Client: The target is a DUF302 domain-containing protein: MRYGRTITLDGPFEHVQRDVRQALADQGFGVLTEIDVQATLKAKLDQDIEPYLILGACNPPLAHRALGVDRSVGLLLPCNVVVRGDGDRVIVEVIDPDTMVTLTGLDAMAPVAEEAGRRLDAALGSLVGPRHGAREK

The starting minibinder is: SSEELLEQLEEVKREARQFGYDGFARLAQRAMNILRKAMAAGDVEKAEKAAGVVINKFLIPLLQSPN

Predicted complex (target, then binder):
Amino acid sequence: MRYGRTITLDGPFEHVQRDVRQALADQGFGVLTEIDVQATLKAKLDQDIEPYLILGACNPPLAHRALGVDRSVGLLLPCNVVVRGDGDRVIVEVIDPDTMVTLTGLDAMAPVAEEAGRRLDAALGSLVGPRHGAREK
Amino acid sequence: SSEELLEQLEEVKREARQFGYDGFARLAQRAMNILRKAMAAGDVEKAEKAAGVVINKFLIPLLQSPN
Repeated sequence: MRYGRTITLDGPFEHVQRDVRQALADQGFGVLTEIDVQATLKAKLDQDIEPYLILGACNPPLAHRALGVDRSVGLLLPCNVVVRGDGDRVIVEVIDPDTMVTLTGLDAMAPVAEEAGRRLDAALGSLVGPRHGAREK
Repeated sequence: SSEELLEQLEEVKREARQFGYDGFARLAQRAMNILRKAMAAGDVEKAEKAAGVVINKFLIPLLQSPN
């Protein structure tokens, strides 16, 4: 089940995850939080999974606007970006910011969600191309 | 499926209450209400995305727990 937008990229996991971080930064998103899920599940449950990163991406002006509309939206921030291995490929998944509108029920959230979506789409779009041999979905 | 997402949201609500994360419990309930309305209306796409967001966001605090 998809929770947002997904792309699949060719290339080594470490190269792709660095490119993802740069693509987010180019669009004004800093990575505020990061979870190495592979390492965490190994340490806590002795379970082995593929390389799996959850990055918490934040554009501070957009976050400030979103909090100005509804303080409880902080439960949905920062925007999660998943980078996970899939054999010789890497899957990148980004939360759809329109969910802030759906979950708050506030039309005033729509402009913030739209701008966040536009920038995240641009970040994903910059990763799709000859460098990675990616296919958009 | 929508029904699988409702089951996952109920579990999120239950676990959030167990750990004292009342904000997440209320968020999970809100997502369930939105999804049930969407199922009755026959247009579930936005509600299913919202459900997924809530489920995914709850995972973060559990992974970062010191336990």

How does it sit?

Consultant: All structures and binding outcomes here are computed predictions, not measurements. The binder's third helix lies across a largely hydrophobic target surface that includes Ile35, Leu76, Ile95 and Leu103. Its second helix meets target Leu75 and the stretch from Thr102 to Thr104.

Client: Binder Val54 rests on target Leu103, while Asn67 has no lasting contact. Is the binder improved by V54Q with N67E?

Consultant: It appears not; predicted binding worsens. No reliable pose emerges. Polar glutamine may suit the leucine poorly, though the two changes cannot be separated.

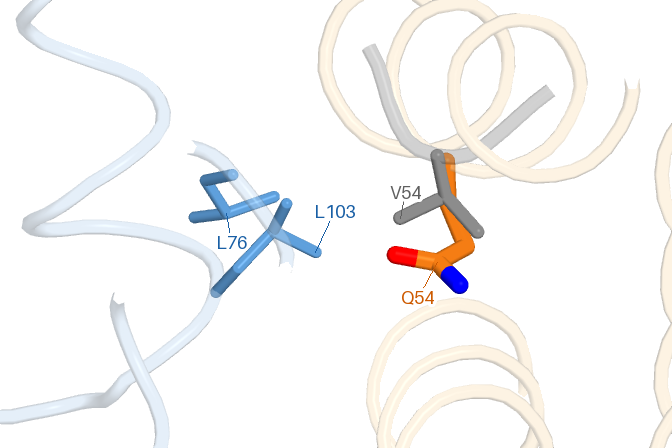
V54Q near target Leu76 and Leu103, with the old side chain gray, the new one orange and target residues blue. In every panel, a dashed line is a polar contact in that particular model; only those that persist from model to model count as bonds in the text.

Client: Suppose K49A removes the binder's salt bridge to target Asp96. What happens to binding?

Consultant: Little change is predicted. Alanine only grazes target Arg2, Tyr3 and Thr99, so the bridge seems dispensable.

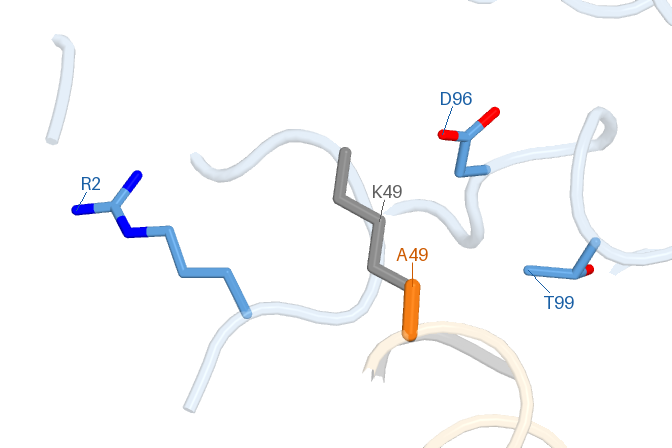
K49A near target Arg2, Asp96 and Thr99.

Client: Binder Asn56 hydrogen-bonds to target Asn80, and Ile60 touches target Ile35. Would N56G with I60V bind weaker or stronger?

Consultant: Probably neither; they are modelled as roughly equal. Valine keeps the Ile35 contact and glycine holds nothing steadily, suggesting that hydrogen bond adds little.

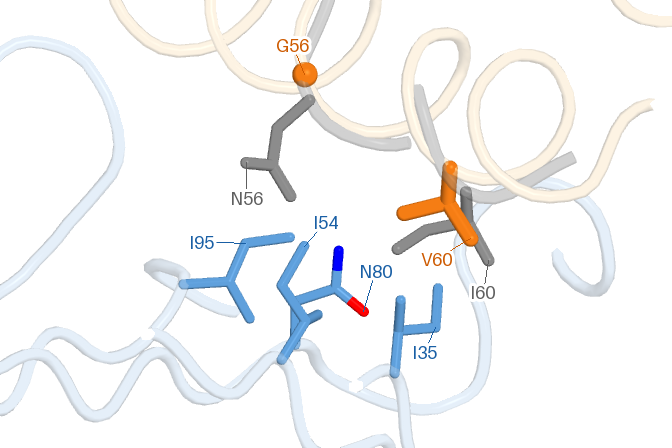
N56G and I60V near target Ile35, Ile54, Asn80 and Ile95.

Client: Binder Gly52 brushes target Tyr3. Which binds more tightly, G52V or the working design?

Consultant: Neither; the predictions look equivalent. Valine reaches target Met1 and Tyr3, to no evident benefit.

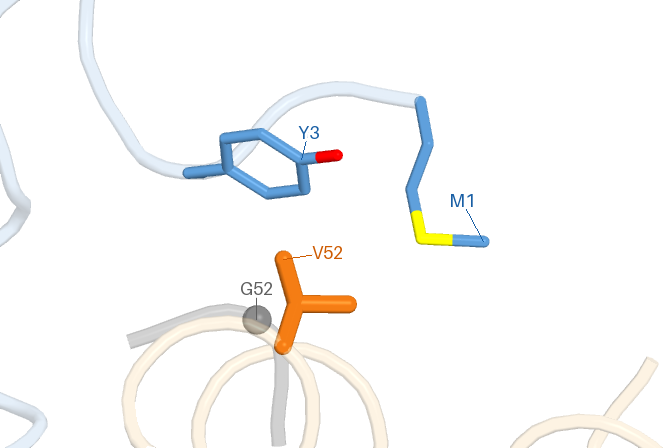
G52V near target Met1 and Tyr3.

Client: Binder Val53 sits against target Ile95 and Thr99. Binder Leu63 touches target Ile35 and Val37, with a backbone hydrogen bond to Lys44. Would V53Y with L63T beat the working design?

Consultant: Probably not; it is predicted to fall short, and its placement is uncertain. The rigid ring may crowd the interface, or threonine may sacrifice hydrophobic contact.

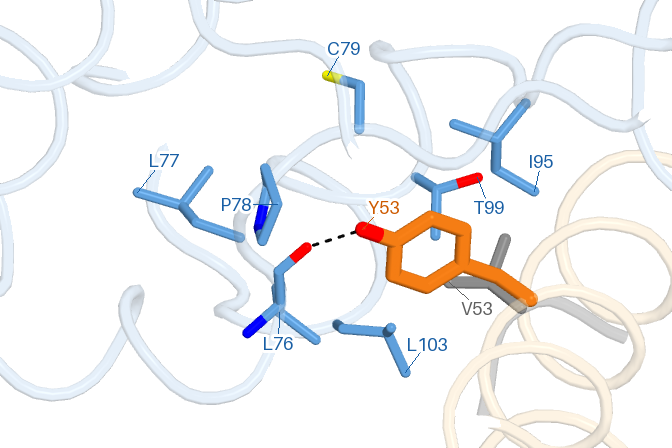
V53Y near target Leu76, Ile95, Thr99 and Leu103.

Client: Does V53R alone, replacing that same valine, improve the binder?

Consultant: It appears not; predicted binding holds level. Arginine keeps the valine's partners, adds target Leu76, and hydrogen-bonds to Thr99 and the Leu76 and Asp96 backbones. Binder Lys57 loses its bond to Leu76, perhaps offsetting the gains.

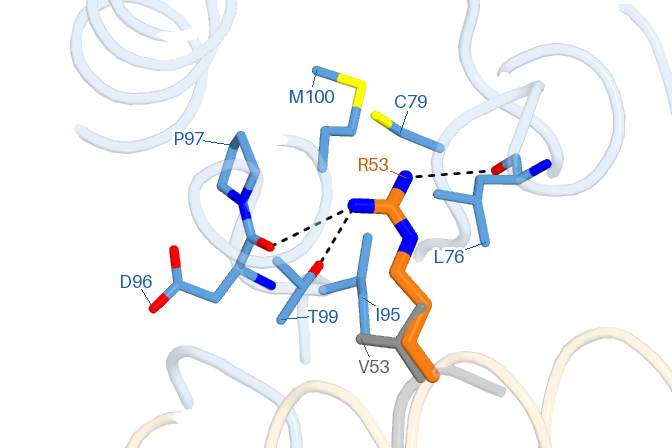
V53R near target Leu76, Ile95, Asp96 and Thr99.

Client: Pro66, in the binder's tail, scarcely meets target Lys44. What would P66A do?

Consultant: Probably very little to modelled binding, although alanine gains a backbone hydrogen bond to Lys44.

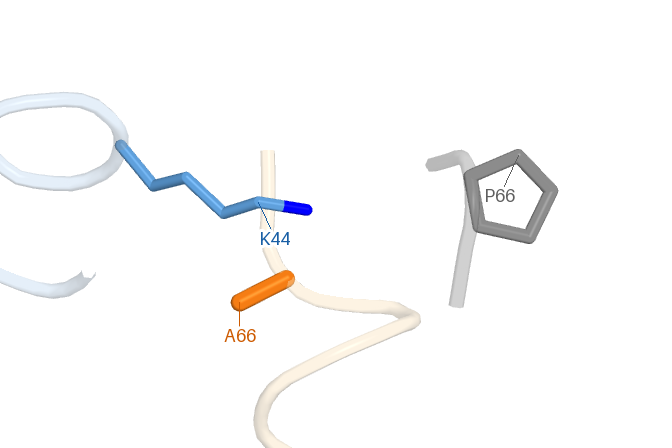
P66A near target Lys44, with the old binder laid onto the new pose.

Client: Binder Lys57 lies against target Leu76 and Leu77, hydrogen-bonding to their backbones and that of Pro78. Would K57W bind weaker or stronger?

Consultant: Weaker, by prediction, with no dependable pose. Lysine's slim, amine-tipped chain can reach several backbone carbonyls, which a bulky indole probably cannot.

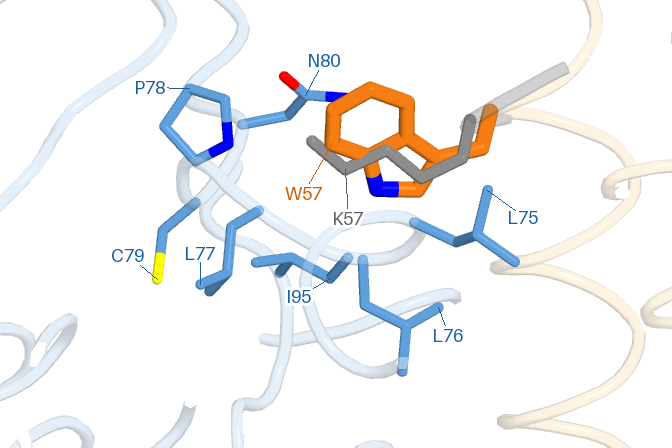
K57W near target Leu76, Leu77, Pro78 and Asn80.

Client: Leu5, in the binder's first helix, has no steady contact, and tail residue Ser65 makes a backbone hydrogen bond to target Lys44. Which binds more tightly, L5P with S65M or the working design?

Consultant: The variant is predicted to, and it becomes the working design. Met65 keeps the backbone bond, Pro5 has no steady partner here, and binder Lys49 gains contact with target Tyr3. These contacts don't clearly explain the gain or single out either change.

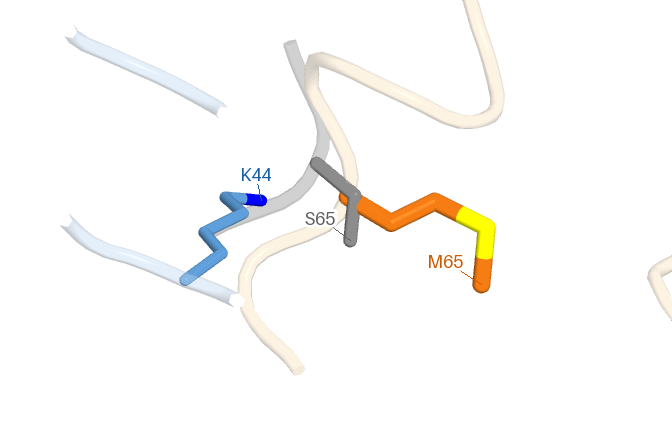
S65M near target Lys44.

Client: Binder Ala50 nestles against target Thr102 and Leu103. If built, would A50V beat the working design?

Consultant: Probably not; it is expected to bind less well. Valine keeps both contacts and adds target Thr99, but its branched side chain may be too large for the space.

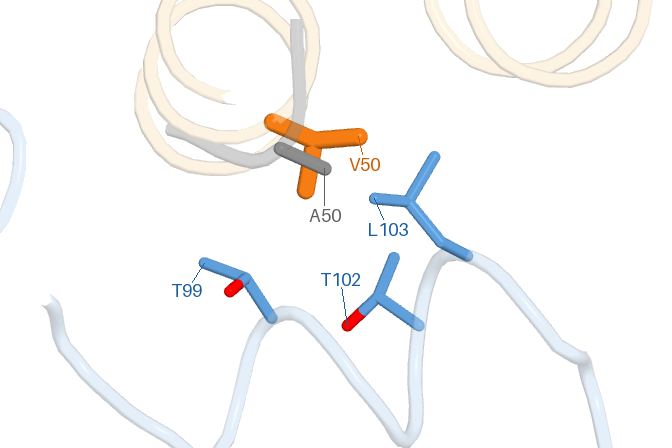
A50V near target Thr99, Thr102 and Leu103.

Client: Pro61, in the binder's third helix, has no regular target partner. Is the binder improved by P61L?

Consultant: It appears so in the predictions, and the change is carried forward. Leucine has no steady contact either, but binder Ile60 gains target Ile54, while binder Asn56 and Lys57 lose their packing against target Tyr3 and Leu75, respectively. Removing proline may regularize the helix and let it settle differently.

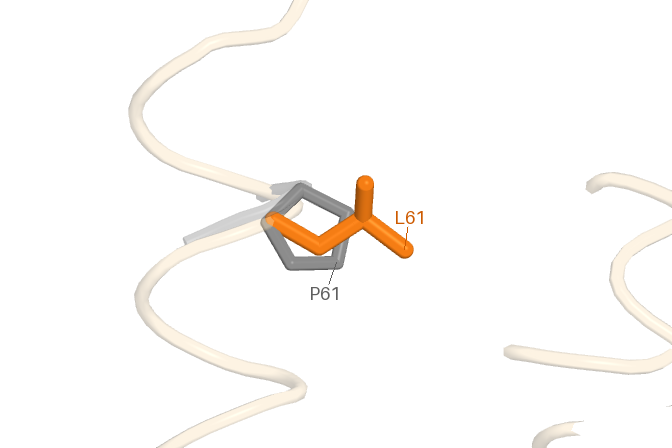
P61L, with no target residue close enough to draw.

Client: Binder Phe24 leans on target Leu75, and Ala50 on target Thr102 and Leu103. Suppose F24Y and A50K are introduced together?

Consultant: Predicted binding weakens sharply, and no trustworthy pose remains. A long, charged lysine plausibly fits badly where even valine is unfavorable, though Tyr24 may contribute.

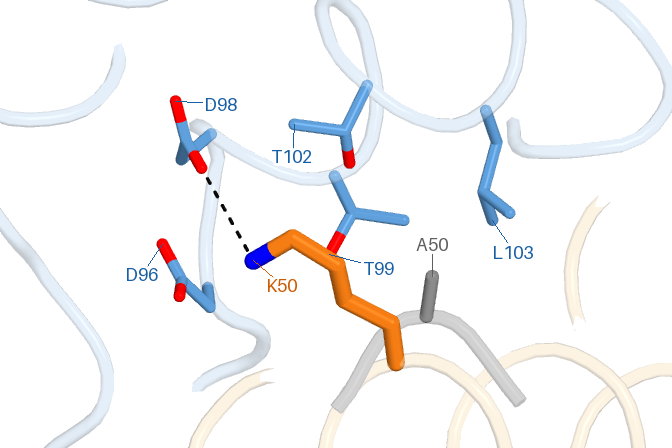
A50K near target Asp96, Thr99, Thr102 and Leu103.

Client: Binder Ile60 now touches target Ile35 and Ile54. Would I60V bind weaker or stronger?

Consultant: Probably neither; the computed outcomes are about equal. Valine retains only Ile54, and binder Asn56 regains target Tyr3. A smaller hydrophobic residue seems sufficient.

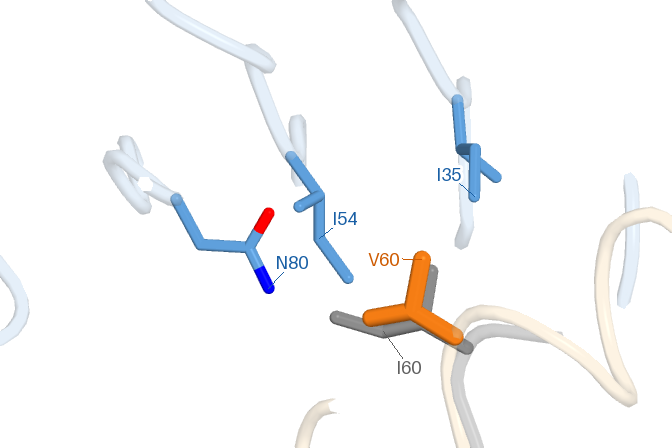
I60V near target Ile35, Ile54 and Asn80.

Client: Arg30, in the binder's second helix, lies on target Leu103 and hydrogen-bonds to the Leu103 and Thr104 backbones. Binder Met65 has its backbone bond to target Lys44. Which binds more tightly, R30E with M65F or the working design?

Consultant: The working design, as modelled. Phe65 preserves its bond, whereas Glu30 only skims Leu103. Glutamate cannot donate hydrogen bonds to backbone carbonyls, making it the likelier cause, though no variant isolates it.

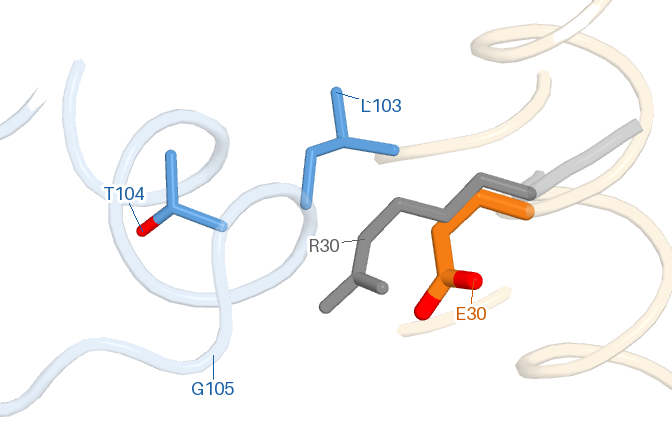
R30E near target Leu103, Thr104 and Gly105.

Client: Would A50Y alone, replacing the alanine against target Thr102 and Leu103, beat the working design?

Consultant: Probably not; it is predicted to fall far short. Tyrosine touches target Thr99 and Thr102, hydrogen-bonding to the latter, but loses Leu103. Binder Ile34 also loses Leu103, and Lys49 its packing against target Asp96. Bulk here likely pries the surfaces apart.

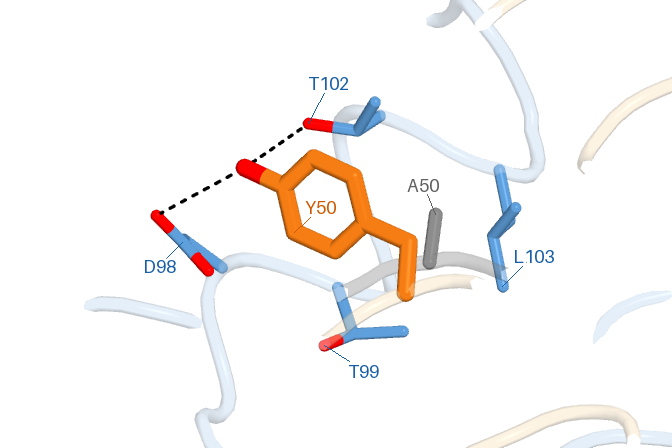
A50Y near target Asp98, Thr99, Thr102 and Leu103.

Client: Is the binder improved by G52A, at the glycine that grazes target Tyr3?

Consultant: It appears not; expected binding stays about the same. Alanine settles against Tyr3, while binder Lys49 stops packing against target Asp96. As with valine, extra contact here seems to matter little.

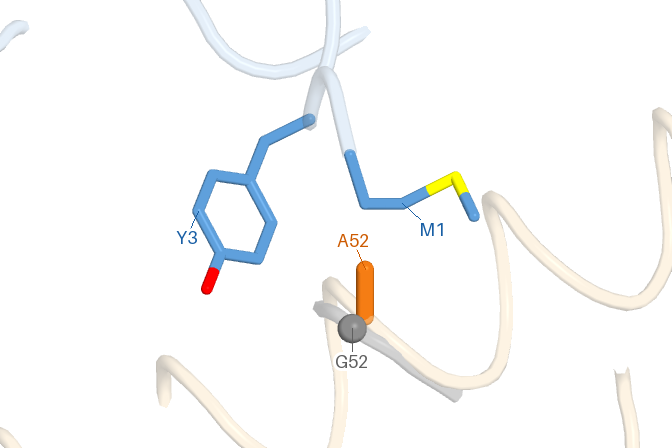
G52A near target Met1 and Tyr3.

Client: Suppose V53L replaces the binder valine beside target Ile95 and Thr99. What happens?

Consultant: Little change is expected. Leucine keeps Ile95 and trades Thr99 for target Leu76, while binder Lys49 loses target Tyr3. The site seems to accommodate longer side chains that can bend.

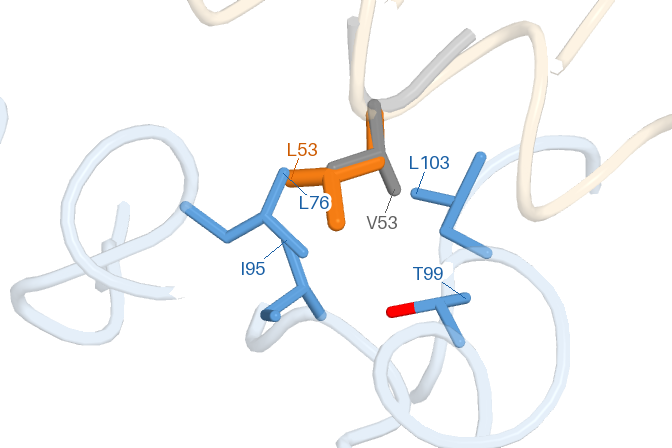
V53L near target Leu76, Ile95, Thr99 and Leu103.

Client: Binder Asn56 has no stable contact in the working design. Would N56F bind weaker or stronger?

Consultant: Stronger, the predictions say, so it is kept. The ring lies against target Ile54, Asn80, Val82 and Ile95, although binder Phe24 loses target Leu75. It probably covers a mostly hydrophobic patch on the strands that asparagine leaves unused.

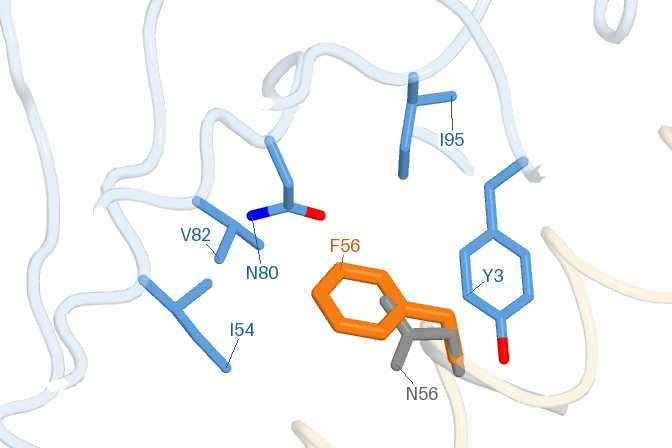
N56F near target Ile54, Asn80, Val82 and Ile95.

Client: Which design is best overall?

Consultant: The one carrying L5P, N56F, P61L and S65M. It is predicted to bind far better than the start, with a confidently modelled interface in which binder Pro5 now touches target Met1.

Its sequence is: SSEEPLEQLEEVKREARQFGYDGFARLAQRAMNILRKAMAAGDVEKAEKAAGVVIFKFLILLLQMPN

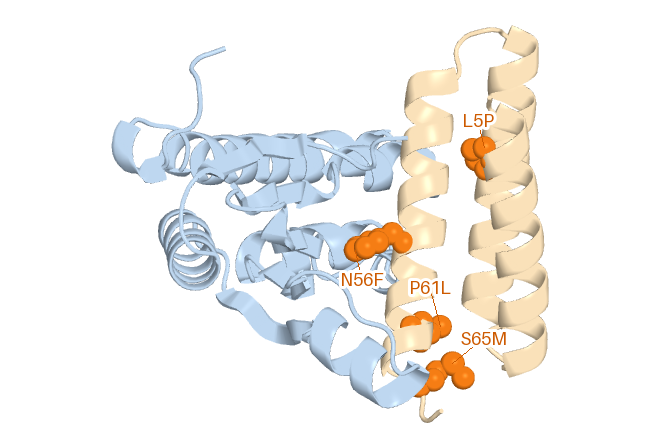
The final complex, with the target pale blue, the binder pale orange and side chains that differ from the start as orange spheres.

Client: What does this target want from a binder?

Consultant: The predictions favor phenylalanine at binder position 56, over the target's strands, and hydrophobic packing around target Leu103 from binder Leu27, Ile34 and Val54, with a small alanine at 50. They also favor keeping Lys57 and probably Arg30, long hydrogen-bond donors that reach the target's backbone, and they prefer leucine to proline at 61.

Binder position 53 accepts valine, leucine or arginine, and 60 accepts isoleucine or valine. The changes at 49, 52 and 66 make little predicted difference, so an added contact is no guarantee of a gain. The clearest things to avoid are bulk at 50 and tryptophan at 57. Glutamate at 30, tyrosine at 53 and glutamine at 54 are also suspect, though each appears only alongside another change.